User: An arginine on one of this target's helices lies between a nanobody's glutamate and tyrosine. What surrounds it? The target is DNA polymerase III subunit beta from Azospirillaceae, possibly just one domain.

Target: MNPEQAVSKLRAHEAELHRAGVAHLFLVGDSVPAERGGGVELFLDTHDPRFSLIELADIQDRVRAILGRQSDVVTRDSLHPRLRNRIEAEALCVF

Starting nanobody: QVKLQESGGGLVQPGESLTLSCAVSVRIGLIERLGWYRQAPGKQREMVASISYDGTLNYLDSVKGRFTVSRDNTKNTVKLQMNSLKPEDTAIYYCNAEVARLRSAQDYWGQGTQVTVSS

Model: That is the target's Arg86, which forms a salt bridge with binder Glu32 and touches binder Tyr53 in CDR2. The binder's CDR1 also meets target Asp30 and Glu90, while CDR3 reaches nonpolar Val74, Leu79 and Leu83 and acidic Glu41 and Asp72. Numbering is sequential along each chain, with no antibody scheme. Every structure and binding outcome here comes from computation rather than experiment.

User: What happens in the trial of binder edits G29D, E32F and Y53L?

Model: Computed binding goes down sharply, and no reliable pose emerges. Phenylalanine cannot keep Glu32's salt bridges to target Arg82 and Arg86, and Asp29 may repel target Glu90. Tyr53's ring goes too, so the cause is unresolved.

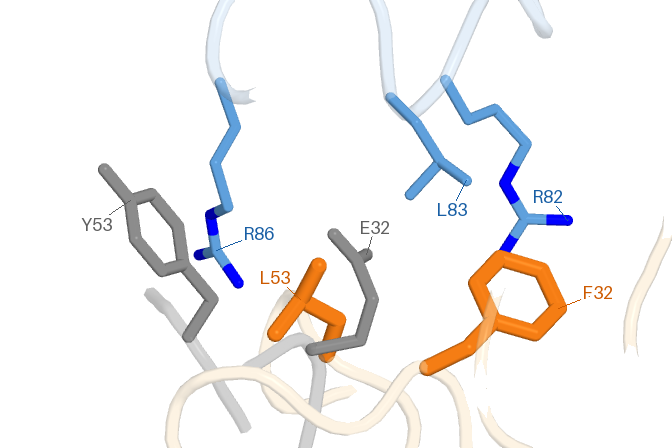
E32F and Y53L near target Arg82, Leu83 and Arg86, with old side chains gray, new ones orange and target residues blue. Dashes in these pictures mark polar contacts in a single prediction; the discussion ignores those that don't recur across predictions.

User: How about G29H, A100Q and R103S?

Model: They are predicted to destabilize the complex greatly, leaving its arrangement uncertain. Serine cannot reproduce Arg103's salt bridge to target Asp72, and polar glutamine may suit target Leu83 less well than Ala100 does.

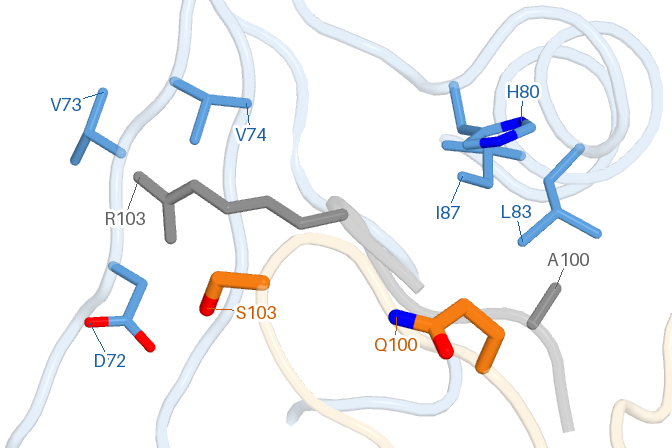
R103S and A100Q with target Asp72, Val74, Leu83 and Ile87.

User: And L30Y, Y53I and R101Y?

Model: This is a much poorer predicted binder, with no dependable placement. Binder Leu30 rests against target Asp30, Ile87 and Glu90, where tyrosine may be too large. The edits also remove the charge pairing with target Glu41 and the ring beside target Arg86.

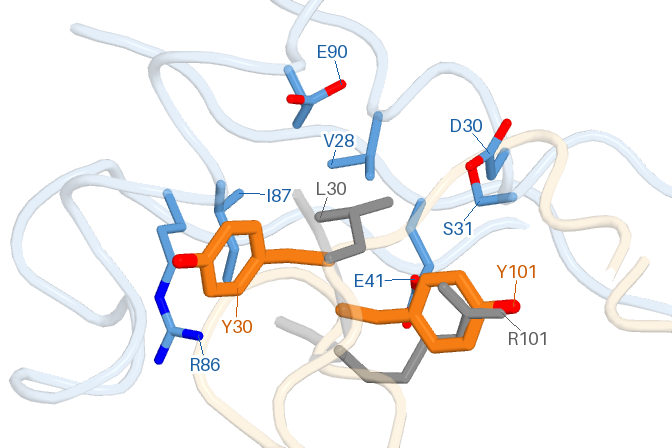
L30Y and R101Y overlaid on the parent's pose, near target Asp30, Glu41, Ile87 and Glu90.

User: What do L30A, I31Y, L102V and S104K do?

Model: They are predicted to weaken binding severely, and the pose is unresolved. Binder Leu102 touches target Glu41, Leu42, Asp72, Val74 and Leu79. Shortening it and Leu30 might leave gaps, while positions 31 and 104, previously marginal contacts, gain bulk.

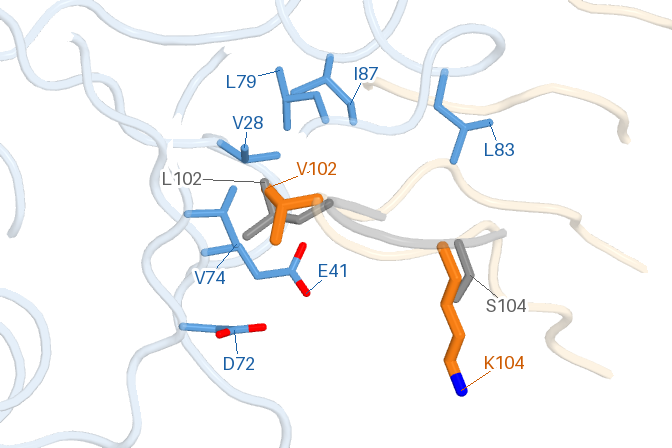
L102V and S104K among target Glu41, Val74, Leu79 and Leu83.

User: What about L102Y alone?

Model: Computed binding drops steeply, with no trustworthy pose. This single edit suggests that the partly nonpolar spot around target Val74 and Leu79 accommodates leucine far better than a long ring with a hydroxyl.

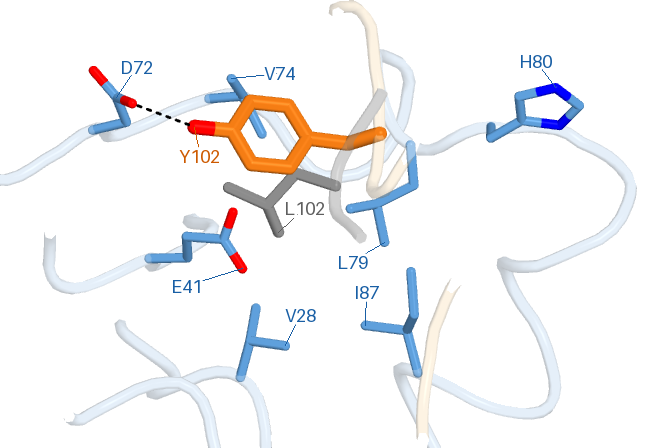
L102Y beside target Glu41, Asp72, Val74 and Leu79.

User: How do G29S, A100V, R101K and A105V fare?

Model: They are predicted to stabilize the complex, and this design becomes the parent sequence. Where Gly29 only grazes the target, Ser29 hydrogen-bonds to Glu90 and, through backbone, to Arg86. Val100 extends alanine's contact with target Leu83 to Ile87, plausibly burying more nonpolar surface. Lys101 keeps the salt bridge to target Glu41, and Val105 stays peripheral. Binder Leu102 gains a backbone hydrogen bond to Glu41, while binder Glu32 loses contact with Leu83. No one edit can take the credit.

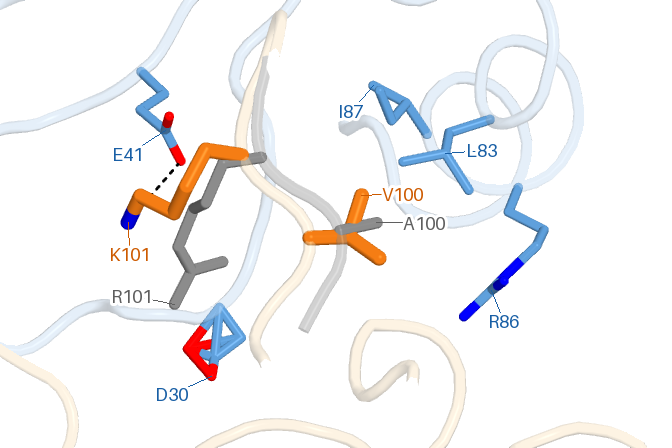
R101K and A100V with target Glu41, Leu83 and Ile87.

User: What follows from S29K, E32Q and V100Y?

Model: A far poorer predicted binder, without a credible pose. Lysine replaces the small hydrogen-bonding serine, neutral glutamine cannot form salt bridges with the target's two arginines, and tyrosine may crowd target Leu83 and Ile87.

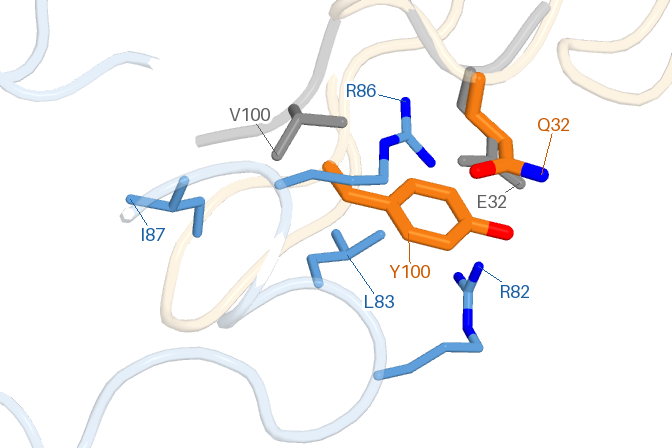
V100Y and E32Q overlaid on the parent's pose, near target Arg82, Leu83, Arg86 and Ile87.

User: And V26F, L102I and S104G?

Model: Computed binding goes up, so all three enter the parent sequence. Val26 only brushes target Asp30, whereas Phe26 meets target Val32. Ile102 keeps most of leucine's contacts but loses target Leu42 and a backbone hydrogen bond to target His80. Gly104 remains marginal, and binder Lys101 packs against target Glu41. The added contacts may outweigh the losses, but the edits cannot be separated.

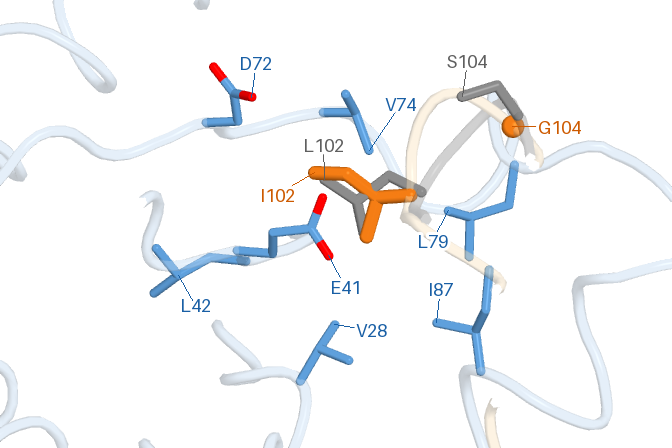
L102I and S104G with target Glu41, Leu42, Val74 and Leu79.

User: What of R27H, L30I and I102F?

Model: The trio is predicted to destabilize the complex badly, and no firm pose results. Mostly neutral histidine is a doubtful substitute in Arg27's salt bridge to target Glu90, and Ile30 changes the shape beside it. Phe102 may fit poorly, as tyrosine seems to, though it is not tested alone.

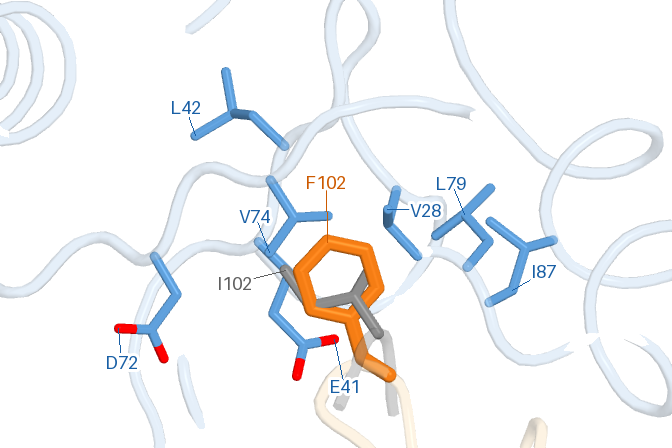
I102F among target Glu41, Asp72, Val74 and Leu79.

User: How does the trial of R27G, K101F and I102L turn out?

Model: Computed binding falls a long way, and the placement is uncertain. Leucine works at 102 in earlier parent sequences, so suspicion falls on losing the two positive charges that pair with target Glu90 and Glu41.

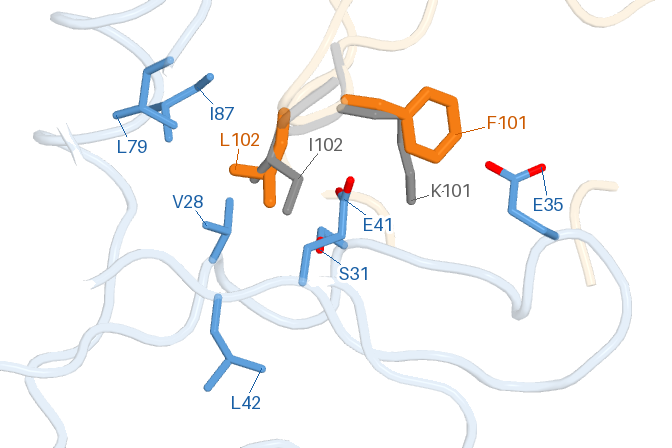
I102L and K101F near target Glu41, Leu42 and Leu79.

User: What does I28P do?

Model: It is predicted to strengthen binding and joins the parent sequence. Neither residue touches the target consistently, so contacts do not explain the gain. Proline restricts the backbone and might hold CDR1 in a useful shape.

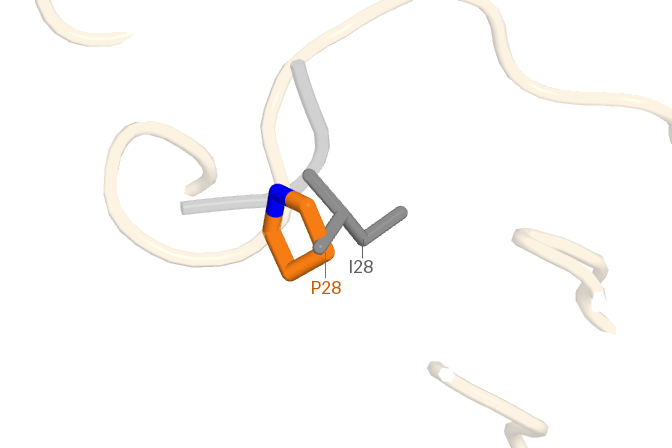
I28P, with no target residue close enough to be drawn.

User: And I102Y?

Model: It makes a much poorer predicted binder, lacking a reliable pose. Tyrosine has now replaced both leucine and isoleucine with the same result, reinforcing the inference that it fits badly by target Val74 and Leu79.

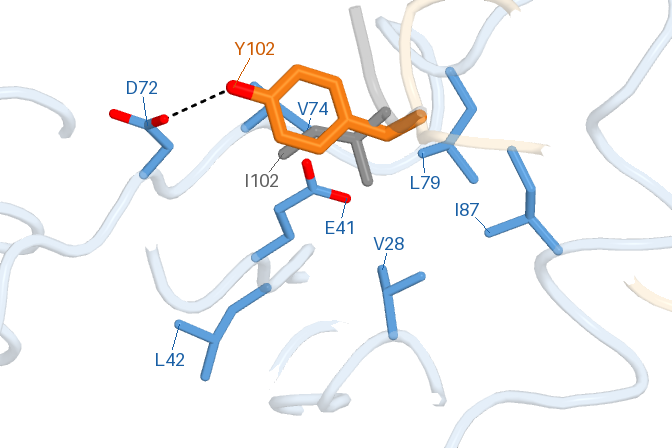
I102Y with target Glu41, Asp72, Val74 and Leu79.

User: What about R27K?

Model: Computed binding is essentially unchanged, and the parent sequence keeps Arg27. Lysine preserves the contact with target Asp30 and the salt bridge to target Glu90, adding a backbone hydrogen bond to Asp30. Either long, positive side chain seems to serve.

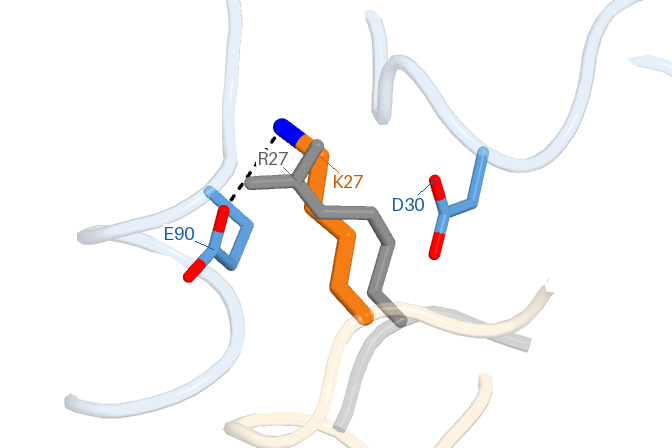
R27K beside target Asp30 and Glu90.

User: What happens with S29G, V100A, I102L and V105A?

Model: These returns to starting residues are predicted to weaken binding greatly. Gly29 loses the hydrogen bonds to target Arg86 and Glu90, Ala100 no longer reaches target Ile87, and binder Arg103 loses packing against target Asp72 and Val74. Leu102 regains its bond to target His80 and touches target Val28, evidently without compensating. Position 105 stays peripheral. This supports Ser29 and Val100 without isolating either.

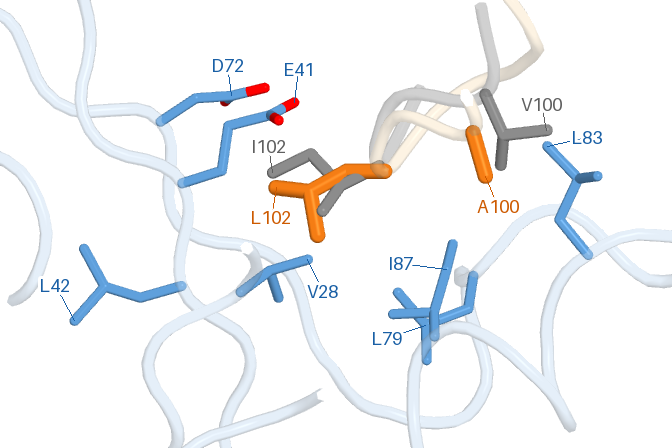
I102L and V100A with target Val28, Glu41, Leu83 and Ile87.

User: How about E32L, Y53S and R103N?

Model: Computed binding goes down. Leu32 touches target Arg86 but forms neither of glutamate's salt bridges, and Asn103 gives up the one to target Asp72. Ser53 trades ring packing for a hydrogen bond to Arg86, while binder Ile31 loses its backbone bond there. The lost charge pairs are a likely cause.

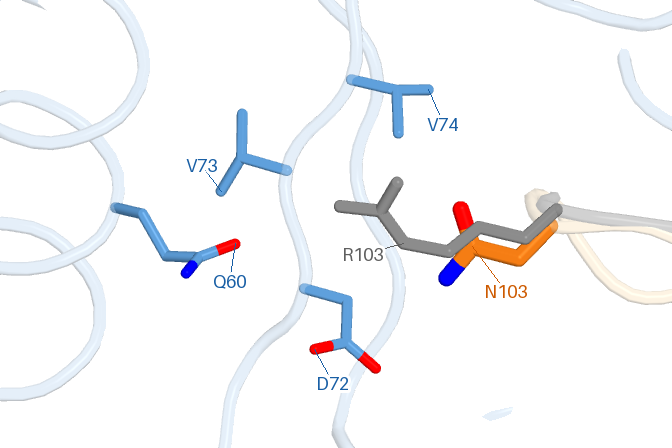
R103N near target Asp72, Val73 and Val74.

User: And L30Y, R103Y and V105D?

Model: The set is predicted to destabilize the complex severely, with no convincing pose. Tyr30 may crowd target Asp30 and Glu90, Tyr103 has no positive charge for target Asp72, and Asp105 puts a charge near nonpolar target Leu83.

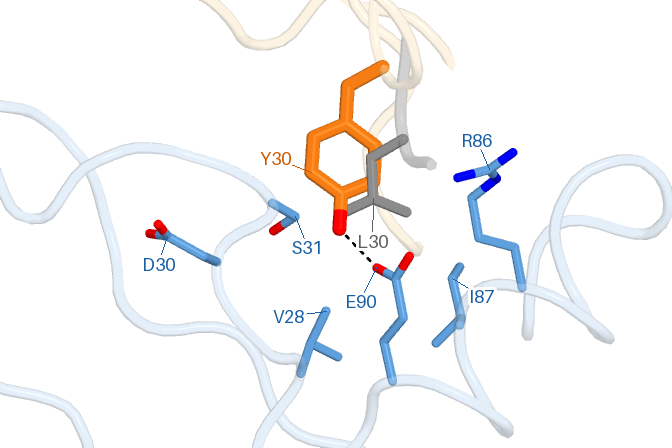
L30Y among target Asp30, Arg86, Ile87 and Glu90.

User: What does F26H change?

Model: Computed binding stays about level, so the parent sequence retains Phe26. In this parent, phenylalanine only skims target Asp30. Histidine packs against it, and binder Arg27 gains a salt bridge to it, but these extra contacts bring no clear benefit.

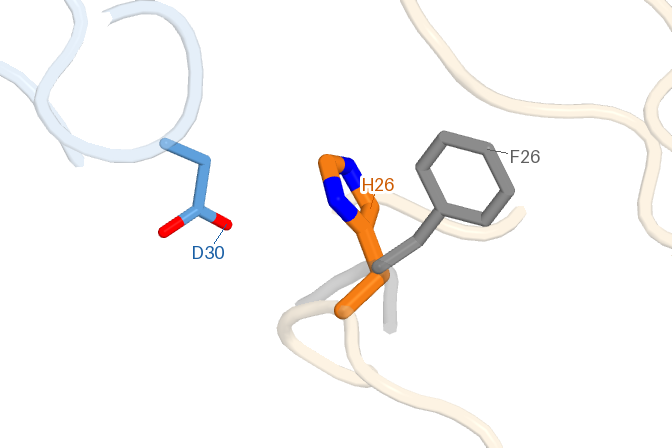
F26H beside target Asp30.

User: What about R27G, S29A, L30E and I102S?

Model: The result is a far poorer predicted binder whose pose is undetermined. Gly27 and Ala29 remove side chains that bond to target Glu90, Glu30 sets a negative charge beside that residue and target Asp30, and Ser102 offers little for nonpolar packing. Any could contribute.

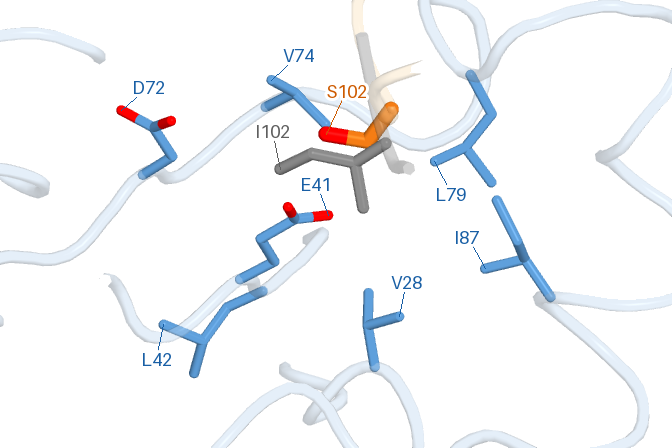
I102S with target Glu41, Asp72, Val74 and Leu79.

User: Which design comes out best overall?

Model: The one carrying V26F, I28P, G29S, A100V, R101K, L102I, S104G and A105V. It is a far better predicted binder than the start, and its interface is modelled with confidence.

Final nanobody: QVKLQESGGGLVQPGESLTLSCAVSFRPSLIERLGWYRQAPGKQREMVASISYDGTLNYLDSVKGRFTVSRDNTKNTVKLQMNSLKPEDTAIYYCNAEVVKIRGVQDYWGQGTQVTVSS

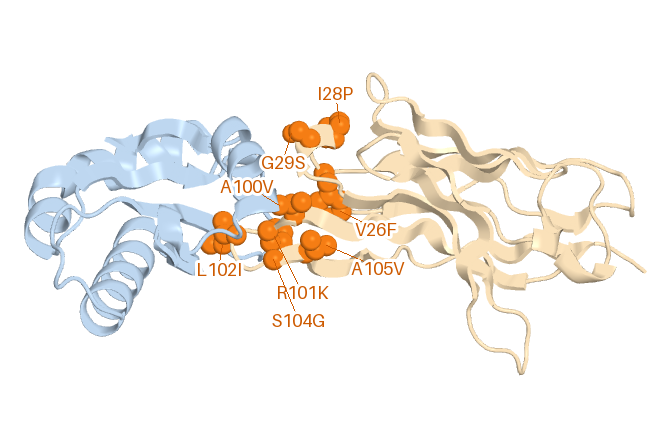
The whole final complex, with the target pale blue, the binder pale orange and side chains that differ from the start as orange spheres.

User: So what does this target want from a binder?

Model: The predictions favor matched charges around compact nonpolar contacts. In CDR1, that means arginine or lysine at 27 for target Glu90, a small hydrogen-bonding serine at 29 for target Arg86 and Glu90, leucine at 30, and glutamate at 32 for target Arg82 and Arg86. Binder Ile31's backbone and Tyr53's ring also engage Arg86. Proline at 28 helps without steady contact, while 26 accepts phenylalanine or histidine.

In CDR3, they favor valine at 100 against target Leu83 and Ile87, isoleucine or leucine at 102 against target Val74 and Leu79, and positive residues on either side: Lys101 for target Glu41 and Arg103 for target Asp72.

The clearest thing to avoid is tyrosine at 102. Designs that remove the charge pairs, or put large rings at 30 or 100, also have weaker predicted binding, though that evidence comes only from combined edits.